The target was a DUF6894 family protein from Microvirga massiliensis, possibly a single domain of it. Its site spanned helices, strands and loops, mixing hydrophobic and acidic side chains. All structures and binding effects described here were computed, not measured.

Target sequence: MARYFFHLFGGPDVILDEDGIEIGDFEEARTEVKRTIGQLQCEDPAEASKWKGWNLEVVDRFGKVALSISLDEKPERLHSARPQL

Starting nanobody (VHH), numbered sequentially: QVKLEESGGGSVQTGGSLRLTCAASGRTDSINDMGWFRQAPGKEREFVSGINRNGDYTGYADSVKGRFTISRDNAKNTVDLQMNSLKPEDTAIYYCAASPLLLNSSREEIFSYWGQGTQVTVSS

The predicted pose of the binder on its target:
């Protein structure tokens, strides 16, 4: 279990998480964060557009960045281009 | 296209209890964080309580800690706020709020979906 802080940065705008939460399995949390952002962009583009230009930084109690991800990241092809036949 | 509807508001005397319920409908699979905010006359809206999708954490404003309990039922798509030991200072419109993002925050800016509010009045 370690405490992490979920800060949001949108250029000049900042929304800091001063409380944080205890996370036991950070790799599971990382996966869920990425899935949630991707799902939002595929299924609710109007809501996703409100976060254009915003970045999530998840930091530990020492300020070390454990995850940095754009909130307007598309669930695009993480796989390579299709092979030619 | 998430819709939130609050219920359970009303009037009680000091020391009384109320239970608020927020029912979510529409694209509920896209909801992660849910919570309650309140706004008293002439004041800014303030955080009351929040809960994540799995219920792994709950948060409370200092002014309600120990008196209010948040709980969530994902099978019914509801979040409840049990309010005990109510005080006149708890008088406000209570709003249910939800976020599609998995974020630990009591900050109103991350909540994208809002209910219409339900009045709670606590008399002396």
């Amino acid at each position: 279990m370690a405490r992490y802080f979920f800060h949001l940065f949108g250029g000049p705008d900042v929304i800091l998480d001063e409380d944080g939460i205890e996370i036991g399995d950070f790799e599971e949390a990382r996966t869920e964060v990425k899935r949630t952002i991707g799902q939002l962009q595929c299924e609710d583009p109007a809501e996703a557009s409100k976060w254009k230009g915003w970045n999530l930084e998840v930091v530990d109690r020492f300020g070390k960045v454990a995850l940095s991800i754009s909130l307007d990241e598309k669930p695009e092809r993480l796989h390579s281009a299709r092979p030619q036949l | 296209q998430v819709k939130l509807e609050e219920s359970g508001g009303g009037s009680v005397q000091t020391g009384g209890s109320l239970r608020l319920t927020c029912a979510a409908s529409g694209r509920t699979d896209s909801i992660n964080d849910m919570g309650w905010f309140r706004q008293a006359p002439g004041k800014e809206r303030e955080f009351v309580s929040g809960i994540n999708r799995n219920g792994d954490y709950t948060g409370y404003a200092d002014s309600v800690k120990g008196r209010f309990t948040i709980s969530r039922d994902n099978a019914k798509n509801t979040v409840d706020l049990q309010m005990n030991s109510l005080k006149p200072e708890d008088t406000a419109i209570y709003y249910c709020a939800a976020s599609p993002l998995l974020l630990n925050s009591s900050r109103e800016e991350i909540f994208s979906y809002w209910g219409q509010g339900t009045q709670v009045t606590v008399s002396s």

The starting binder met the target mainly through CDR3, with further contacts from CDR1 and CDR2. Each variant was compared with the reference, the best design up to that point.

S112E changed a CDR3 serine that packed against and hydrogen-bonded to target Glu47. The variant ranked lower and was dropped. No reliable pose emerged, but a carboxylate beside Glu47 would probably be repelled.

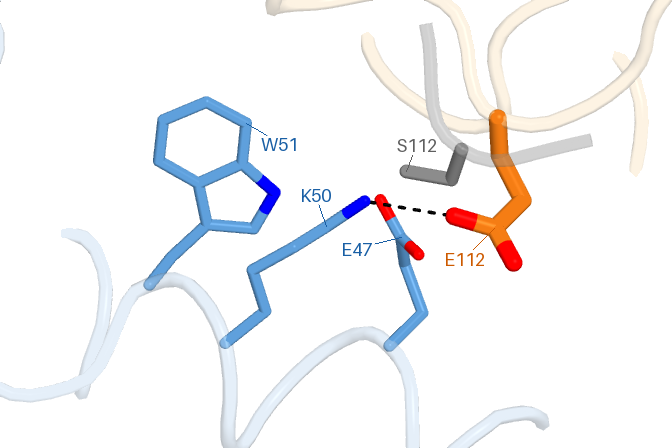
S112E near target Glu47, Lys50 and Trp51, with the old side chain gray, the new one orange and target residues blue, as in all close-ups. The close-ups each come from a single predicted structure, whose polar contacts are dashed; the text follows the consensus of the predictions, so the two can differ.

D29S/L101F altered a CDR1 aspartate lying near target Glu43 and a CDR3 leucine resting on target Trp51. The pair was predicted to boost binding and became the reference. Ser29 hydrogen-bonded to Glu43, while Phe101 reached target Leu40 and Leu71 as well as Trp51. Relief of repulsion and fuller hydrophobic packing could both have contributed.

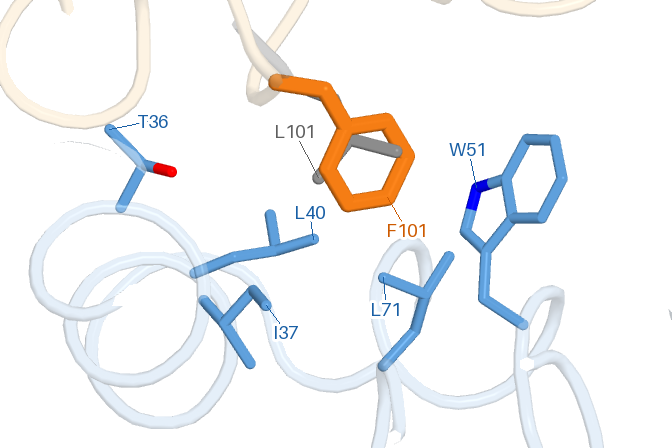
L101F among target Thr36, Ile37, Leu40, Trp51 and Leu71.

F101P/R107W/S112V replaced three CDR3 residues. Phe101 had packed on target Leu40, Trp51 and Leu71, and Ser112 had bonded to Glu47. Arg107 had hydrogen-bonded to the backbone of target Phe6 and Ile15 and lain against Ile15 and Asp17. This was a far poorer predicted binder, without a dependable pose. Losing the aromatic ring or the polar contacts might explain it.

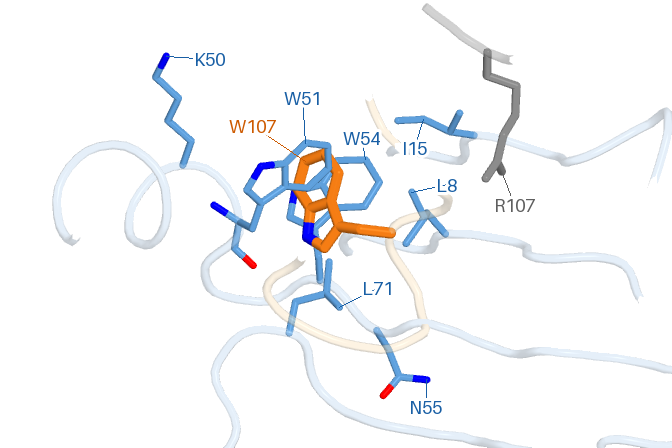
R107W, laid onto the earlier design's pose, with target Leu8, Ile15, Lys50, Trp51 and Trp54.

In R27I/Y113F, the outgoing CDR1 arginine only grazed target Glu43, and the CDR3 tyrosine hydrogen-bonded to target Asp44. Binding was predicted to diminish. The pose was uncertain, but neither replacement offered a polar group to these carboxylates, a plausible cost.

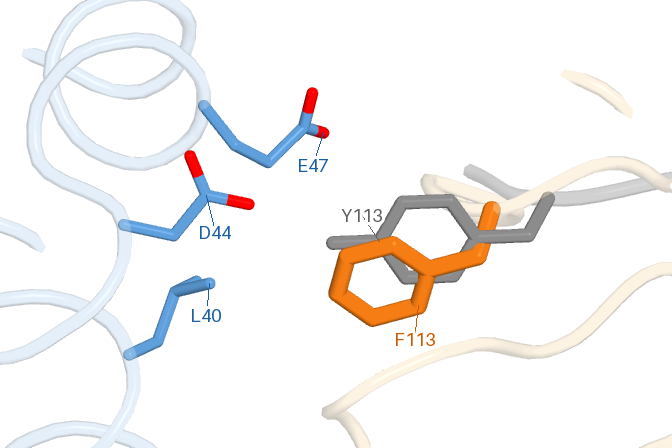
Y113F beside target Leu40, Asp44 and Glu47.

Y57R/F101H/L102Q changed CDR2 Tyr57, which lay on target Ile21, along with Phe101 at the Trp51 patch and Leu102, which touched target Val33. It ranked far lower and could not be placed reliably. All three changes brought more polar groups to hydrophobic surfaces, where their burial was probably costly.

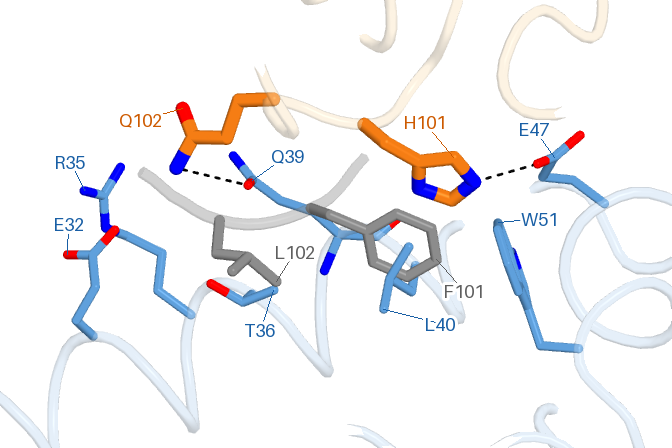
F101H and L102Q near target Glu32, Thr36, Leu40 and Trp51.

Y57E/F101G again replaced the rings packed on target Ile21 and on Leu40, Trp51 and Leu71. Predicted binding diminished sharply, and no convincing pose was found. Glycine would leave the hydrophobic patch uncovered, and glutamate would add negative charge near an acidic loop. Either might have been responsible.

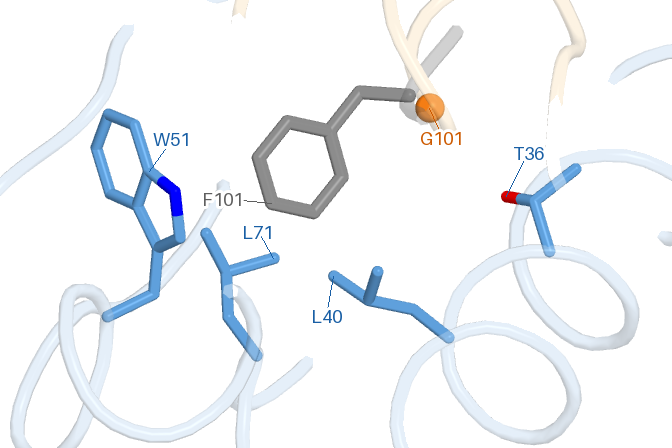
F101G, laid onto the earlier design's pose, with target Thr36, Leu40, Trp51 and Leu71.

N32Y/D56S/S112G involved a CDR1 asparagine that skimmed target Thr36, a CDR2 aspartate with no lasting contact, and the serine bonded to target Glu47. It ranked about level, so the reference stood. Binder Tyr32 and Arg27 engaged target Asp44 through a hydrogen bond and a salt bridge, respectively. Ser29 lost its bond to Glu43, and Gly112 hardly met the target. Gains and losses may have cancelled.

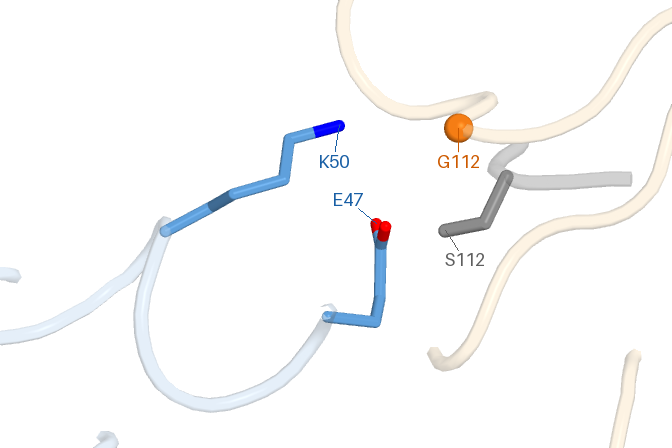
S112G next to target Glu47 and Lys50.

R27S shortened the CDR1 arginine that grazed target Glu43. Predicted binding was essentially unchanged, and the change was not kept. Serine made the same marginal contact, suggesting that the arginine contributed little here and that Y113F may have been the costlier half of R27I/Y113F.

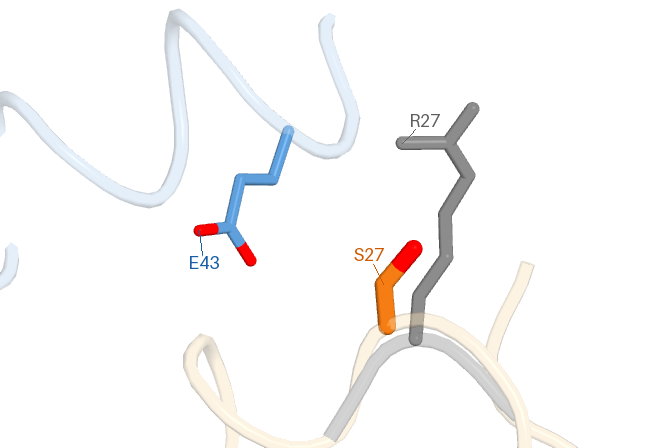
R27S beside target Glu43.

L102F enlarged the CDR3 leucine touching target Val33. The result, a better predicted binder, became the reference. Phe102 spread across target Ala29, Glu32 and Val33. Binder Tyr57 gained target Ile23, and Phe101 traded Leu71 for Ile37. The ring probably covered more of the helix face than leucine had.

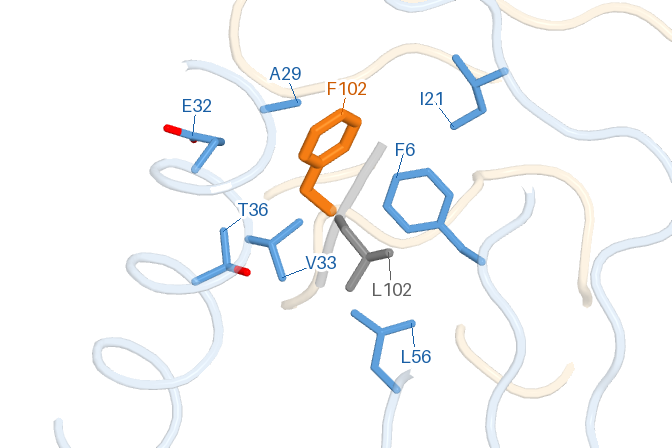
L102F with target Phe6, Ile21, Ala29, Glu32, Val33 and Thr36.

N32Y/F102L changed the CDR1 asparagine, now packed on target Thr36, and removed the ring lying on target Ala29, Glu32 and Val33. This variant ranked lower. Tyr32 again bonded to target Asp44, but Ser29 lost its bonds to target Gln39 and Glu43, and Leu102 touched Thr36 instead of Ala29. Undoing the previous gain was a likely contributor.

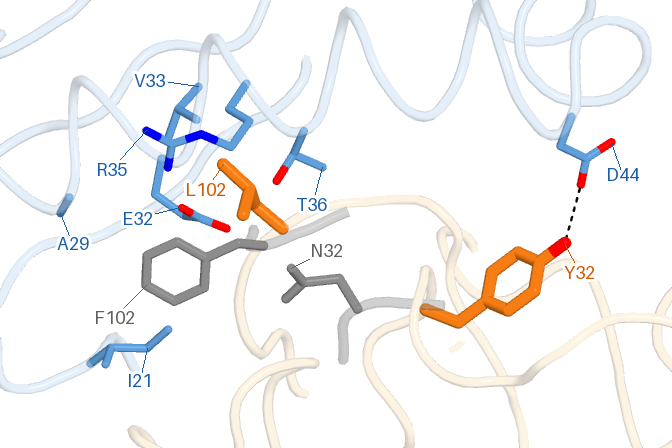
F102L and N32Y with target Ala29, Glu32, Val33, Thr36 and Asp44.

P100N/F101L/F102L replaced a CDR3 stretch in which Pro100 touched target Leu40, Phe101 touched Ile37, Leu40 and Trp51, and Phe102 lay along the helix at Val33. A far poorer predicted binder resulted, with no trustworthy pose. Removing both rings probably thinned the packing, and losing proline may have loosened the loop.

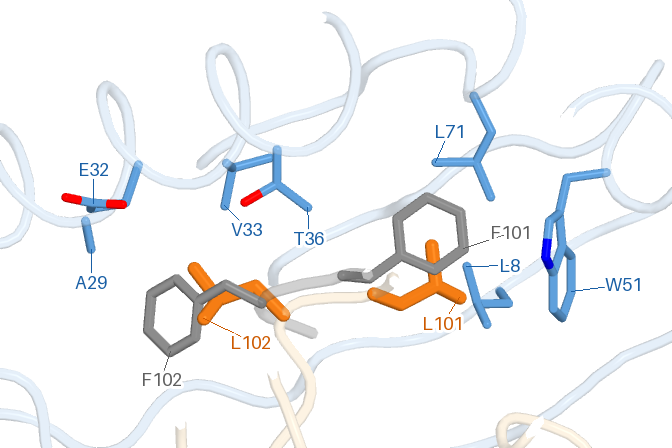
F102L and F101L near target Leu8, Val33, Thr36, Trp51 and Leu71.

S30W/Y113N changed a CDR1 serine at the fringe of target Glu43 and Asp44, and the tyrosine bonded to Asp44. Together they were predicted to diminish binding. Trp30 packed on target Leu40, Asp44 and Glu47 and bonded to Asp44, while Asn113 bonded to Glu47. However, Phe101 lost Leu40, and Ser29 lost its backbone bond to Gln39. The bulky indole may have displaced useful contacts, although the tyrosine's removal could also have mattered.

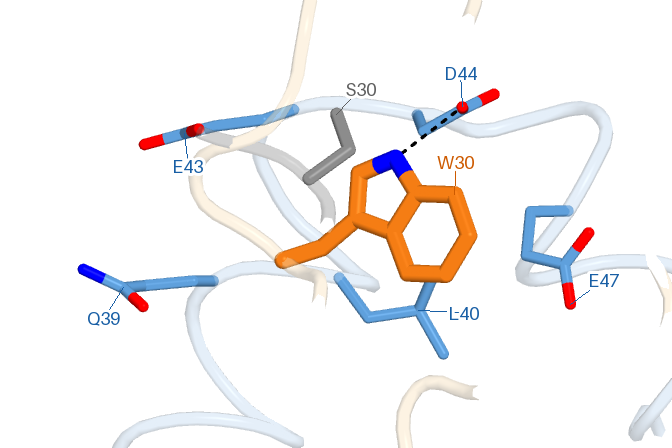
S30W among target Gln39, Leu40, Glu43, Asp44 and Glu47.

D33L/P100R/F102L changed a CDR1 aspartate with no stable contact, the proline on target Leu40, and the phenylalanine on target Ala29, Glu32 and Val33. It ranked higher and became the reference. The pose shifted: Arg100 packed on target Thr36 and Leu40 and formed a salt bridge with Glu47, while Leu102 settled against Phe6, Ile21 and Glu32. Binder Arg53 paired with target Glu32, though Arg27 and Ser29 lost their hydrogen bonds to the helix. Leu33 made no steady contact. A more positive binder plausibly suited this acidic site, but no single change could be credited.

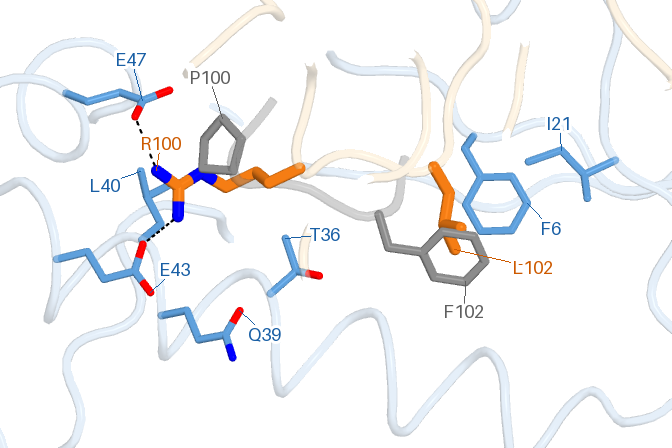
F102L and P100R with target Phe6, Ile21, Thr36, Leu40 and Glu47.

F101Y/L102I/L103F reshaped the hydrophobic stretch of CDR3. Phe101 had touched target Trp51 and Leu71; Leu102 had touched Phe6, Ile21 and Glu32; and Leu103 had touched Phe6, Leu8, Ile15 and Asp17. The variant ranked far lower and lacked a credible pose. Though chemically conservative, an added hydroxyl, a shifted branch or a larger ring might each have disrupted a close fit.

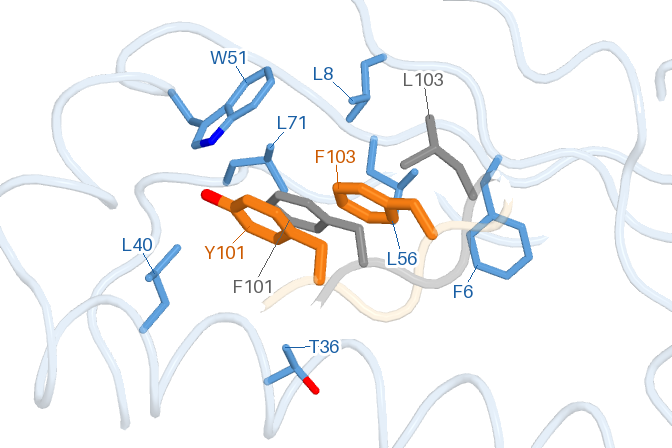
L103F and F101Y among target Phe6, Leu8, Leu40, Trp51 and Leu71.

S105D altered a CDR3 serine in faint contact with target Ile15, Leu16 and Glu18. This single change was predicted to diminish binding greatly. Asp105 still scarcely met the target, but Arg100 lost its packing on Thr36 and Leu40, and Leu103 lost Asp17. Repulsion from the target's acidic Asp17–Glu18–Asp19 run may have pushed CDR3 out of position.

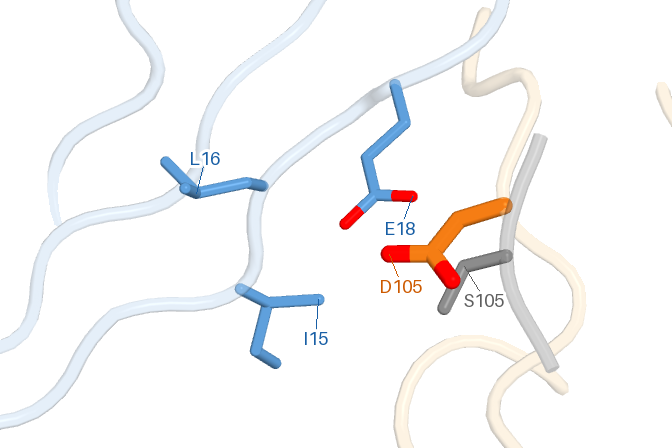
S105D beside target Ile15, Leu16 and Glu18.

D56S removed a CDR2 carboxylate that just reached target Asp19. The ranking hardly moved, and the reference was retained. Serine remained equally peripheral, so the original charge was probably too exposed to matter.

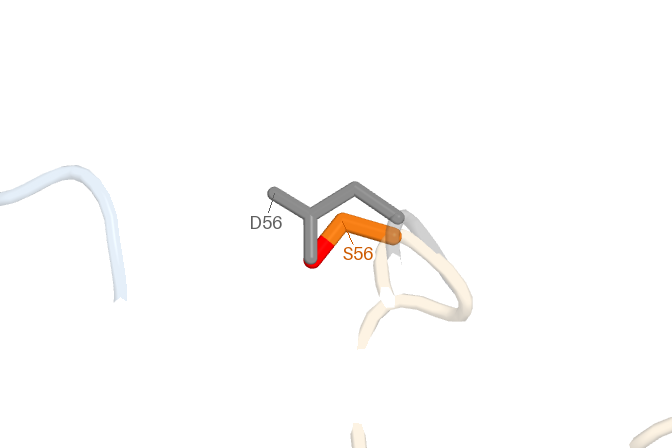
D56S, with no target residue close enough to be drawn.

S112H replaced the serine hydrogen-bonded to target Glu47. It was a comparable predicted binder and was not adopted. His112 packed on target Leu40 and Glu47, and Phe101 gained Leu8 and Leu40, while Arg100 lost Thr36 and Leu40. The serine's bond thus seemed replaceable, pointing to charge as the likelier problem with S112E.

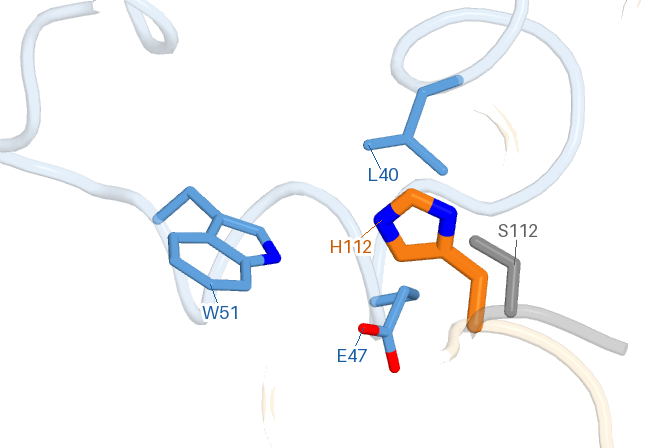
S112H near target Leu40, Glu47 and Trp51.

N32Y, now made alone, changed a CDR1 asparagine that in this pose only brushed target Glu32. It was predicted to boost binding and was carried forward. Tyr32 packed on target Ile21, and Phe101 regained Leu40. In earlier variants this tyrosine had bonded to Asp44, so the shifted pose had probably brought a hydrophobic partner within its reach.

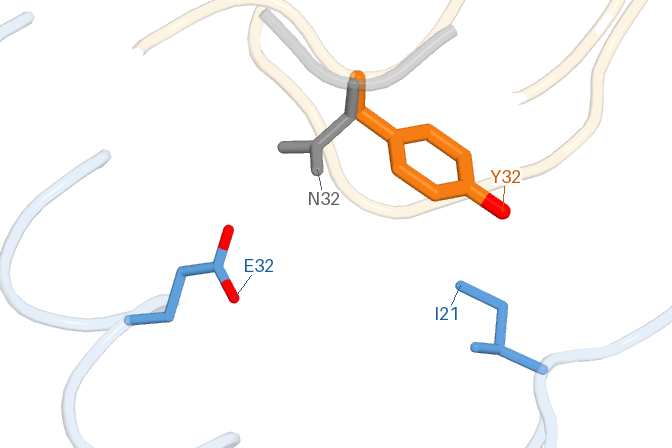
N32Y with target Ile21 and Glu32.

L102T shortened the CDR3 leucine packed against target Phe6, Ile21 and Glu32. The variant ranked lower and was set aside. Thr102 kept Phe6 and Ile21 but no longer reached Glu32, and Phe101 lost Leu40. A smaller, more polar side chain probably filled this space less well.

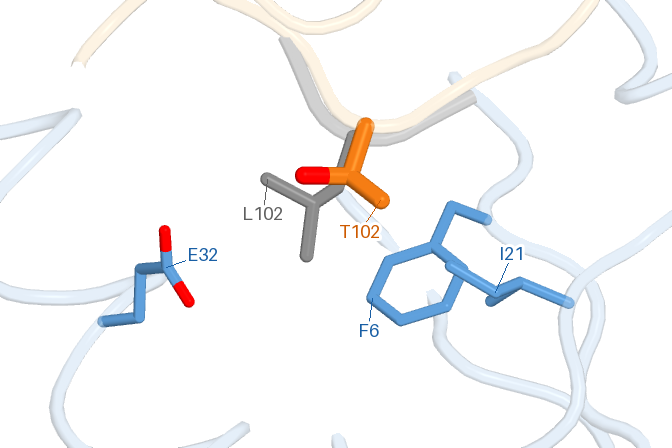
L102T with target Phe6, Ile21 and Glu32.

The best design was therefore the reference obtained with N32Y alone, carrying D29S/N32Y/D33L/P100R/L101F relative to the start. It ranked far higher than the starting nanobody, and its interface was predicted with confidence.

Final sequence: QVKLEESGGGSVQTGGSLRLTCAASGRTSSIYLMGWFRQAPGKEREFVSGINRNGDYTGYADSVKGRFTISRDNAKNTVDLQMNSLKPEDTAIYYCAASRFLLNSSREEIFSYWGQGTQVTVSS

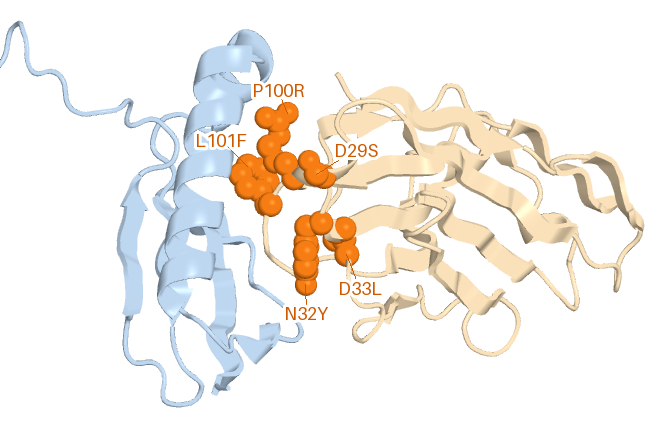
The whole final complex, with the target pale blue, the binder pale orange and side chains differing from the start as orange spheres.

Overall, the predictions favored a closely fitting hydrophobic stretch in CDR3. Binder Phe101 covered target Leu40, Trp51 and Leu71, and Leu103 lay on target Phe6, Leu8 and Asp17. Binder position 102 needed a sizeable nonpolar side chain: phenylalanine was preferred in the earlier pose, and leucine served in the later one. In that later pose, a tyrosine at binder position 32 added packing on target Ile21.

Around this core, the predictions favored positive or neutral polar groups facing the target's acids. In the final model, binder Arg27, Arg53 and Arg100 paired with target Glu43, Glu32 and Asp44, respectively. Binder Asn104, Ser106 and Arg107 hydrogen-bonded along the target strand and loop from Val14 to Gly20, though their individual contributions were not isolated. Serine was tolerated at binder positions 27 and 56, and histidine at 112.

The predictions disfavored acidic residues at binder positions 105 and 112, and threonine at 102. Variants that replaced Phe101, Tyr57 or Tyr113 also ranked lower, always alongside other changes, so keeping those rings was the cautious choice.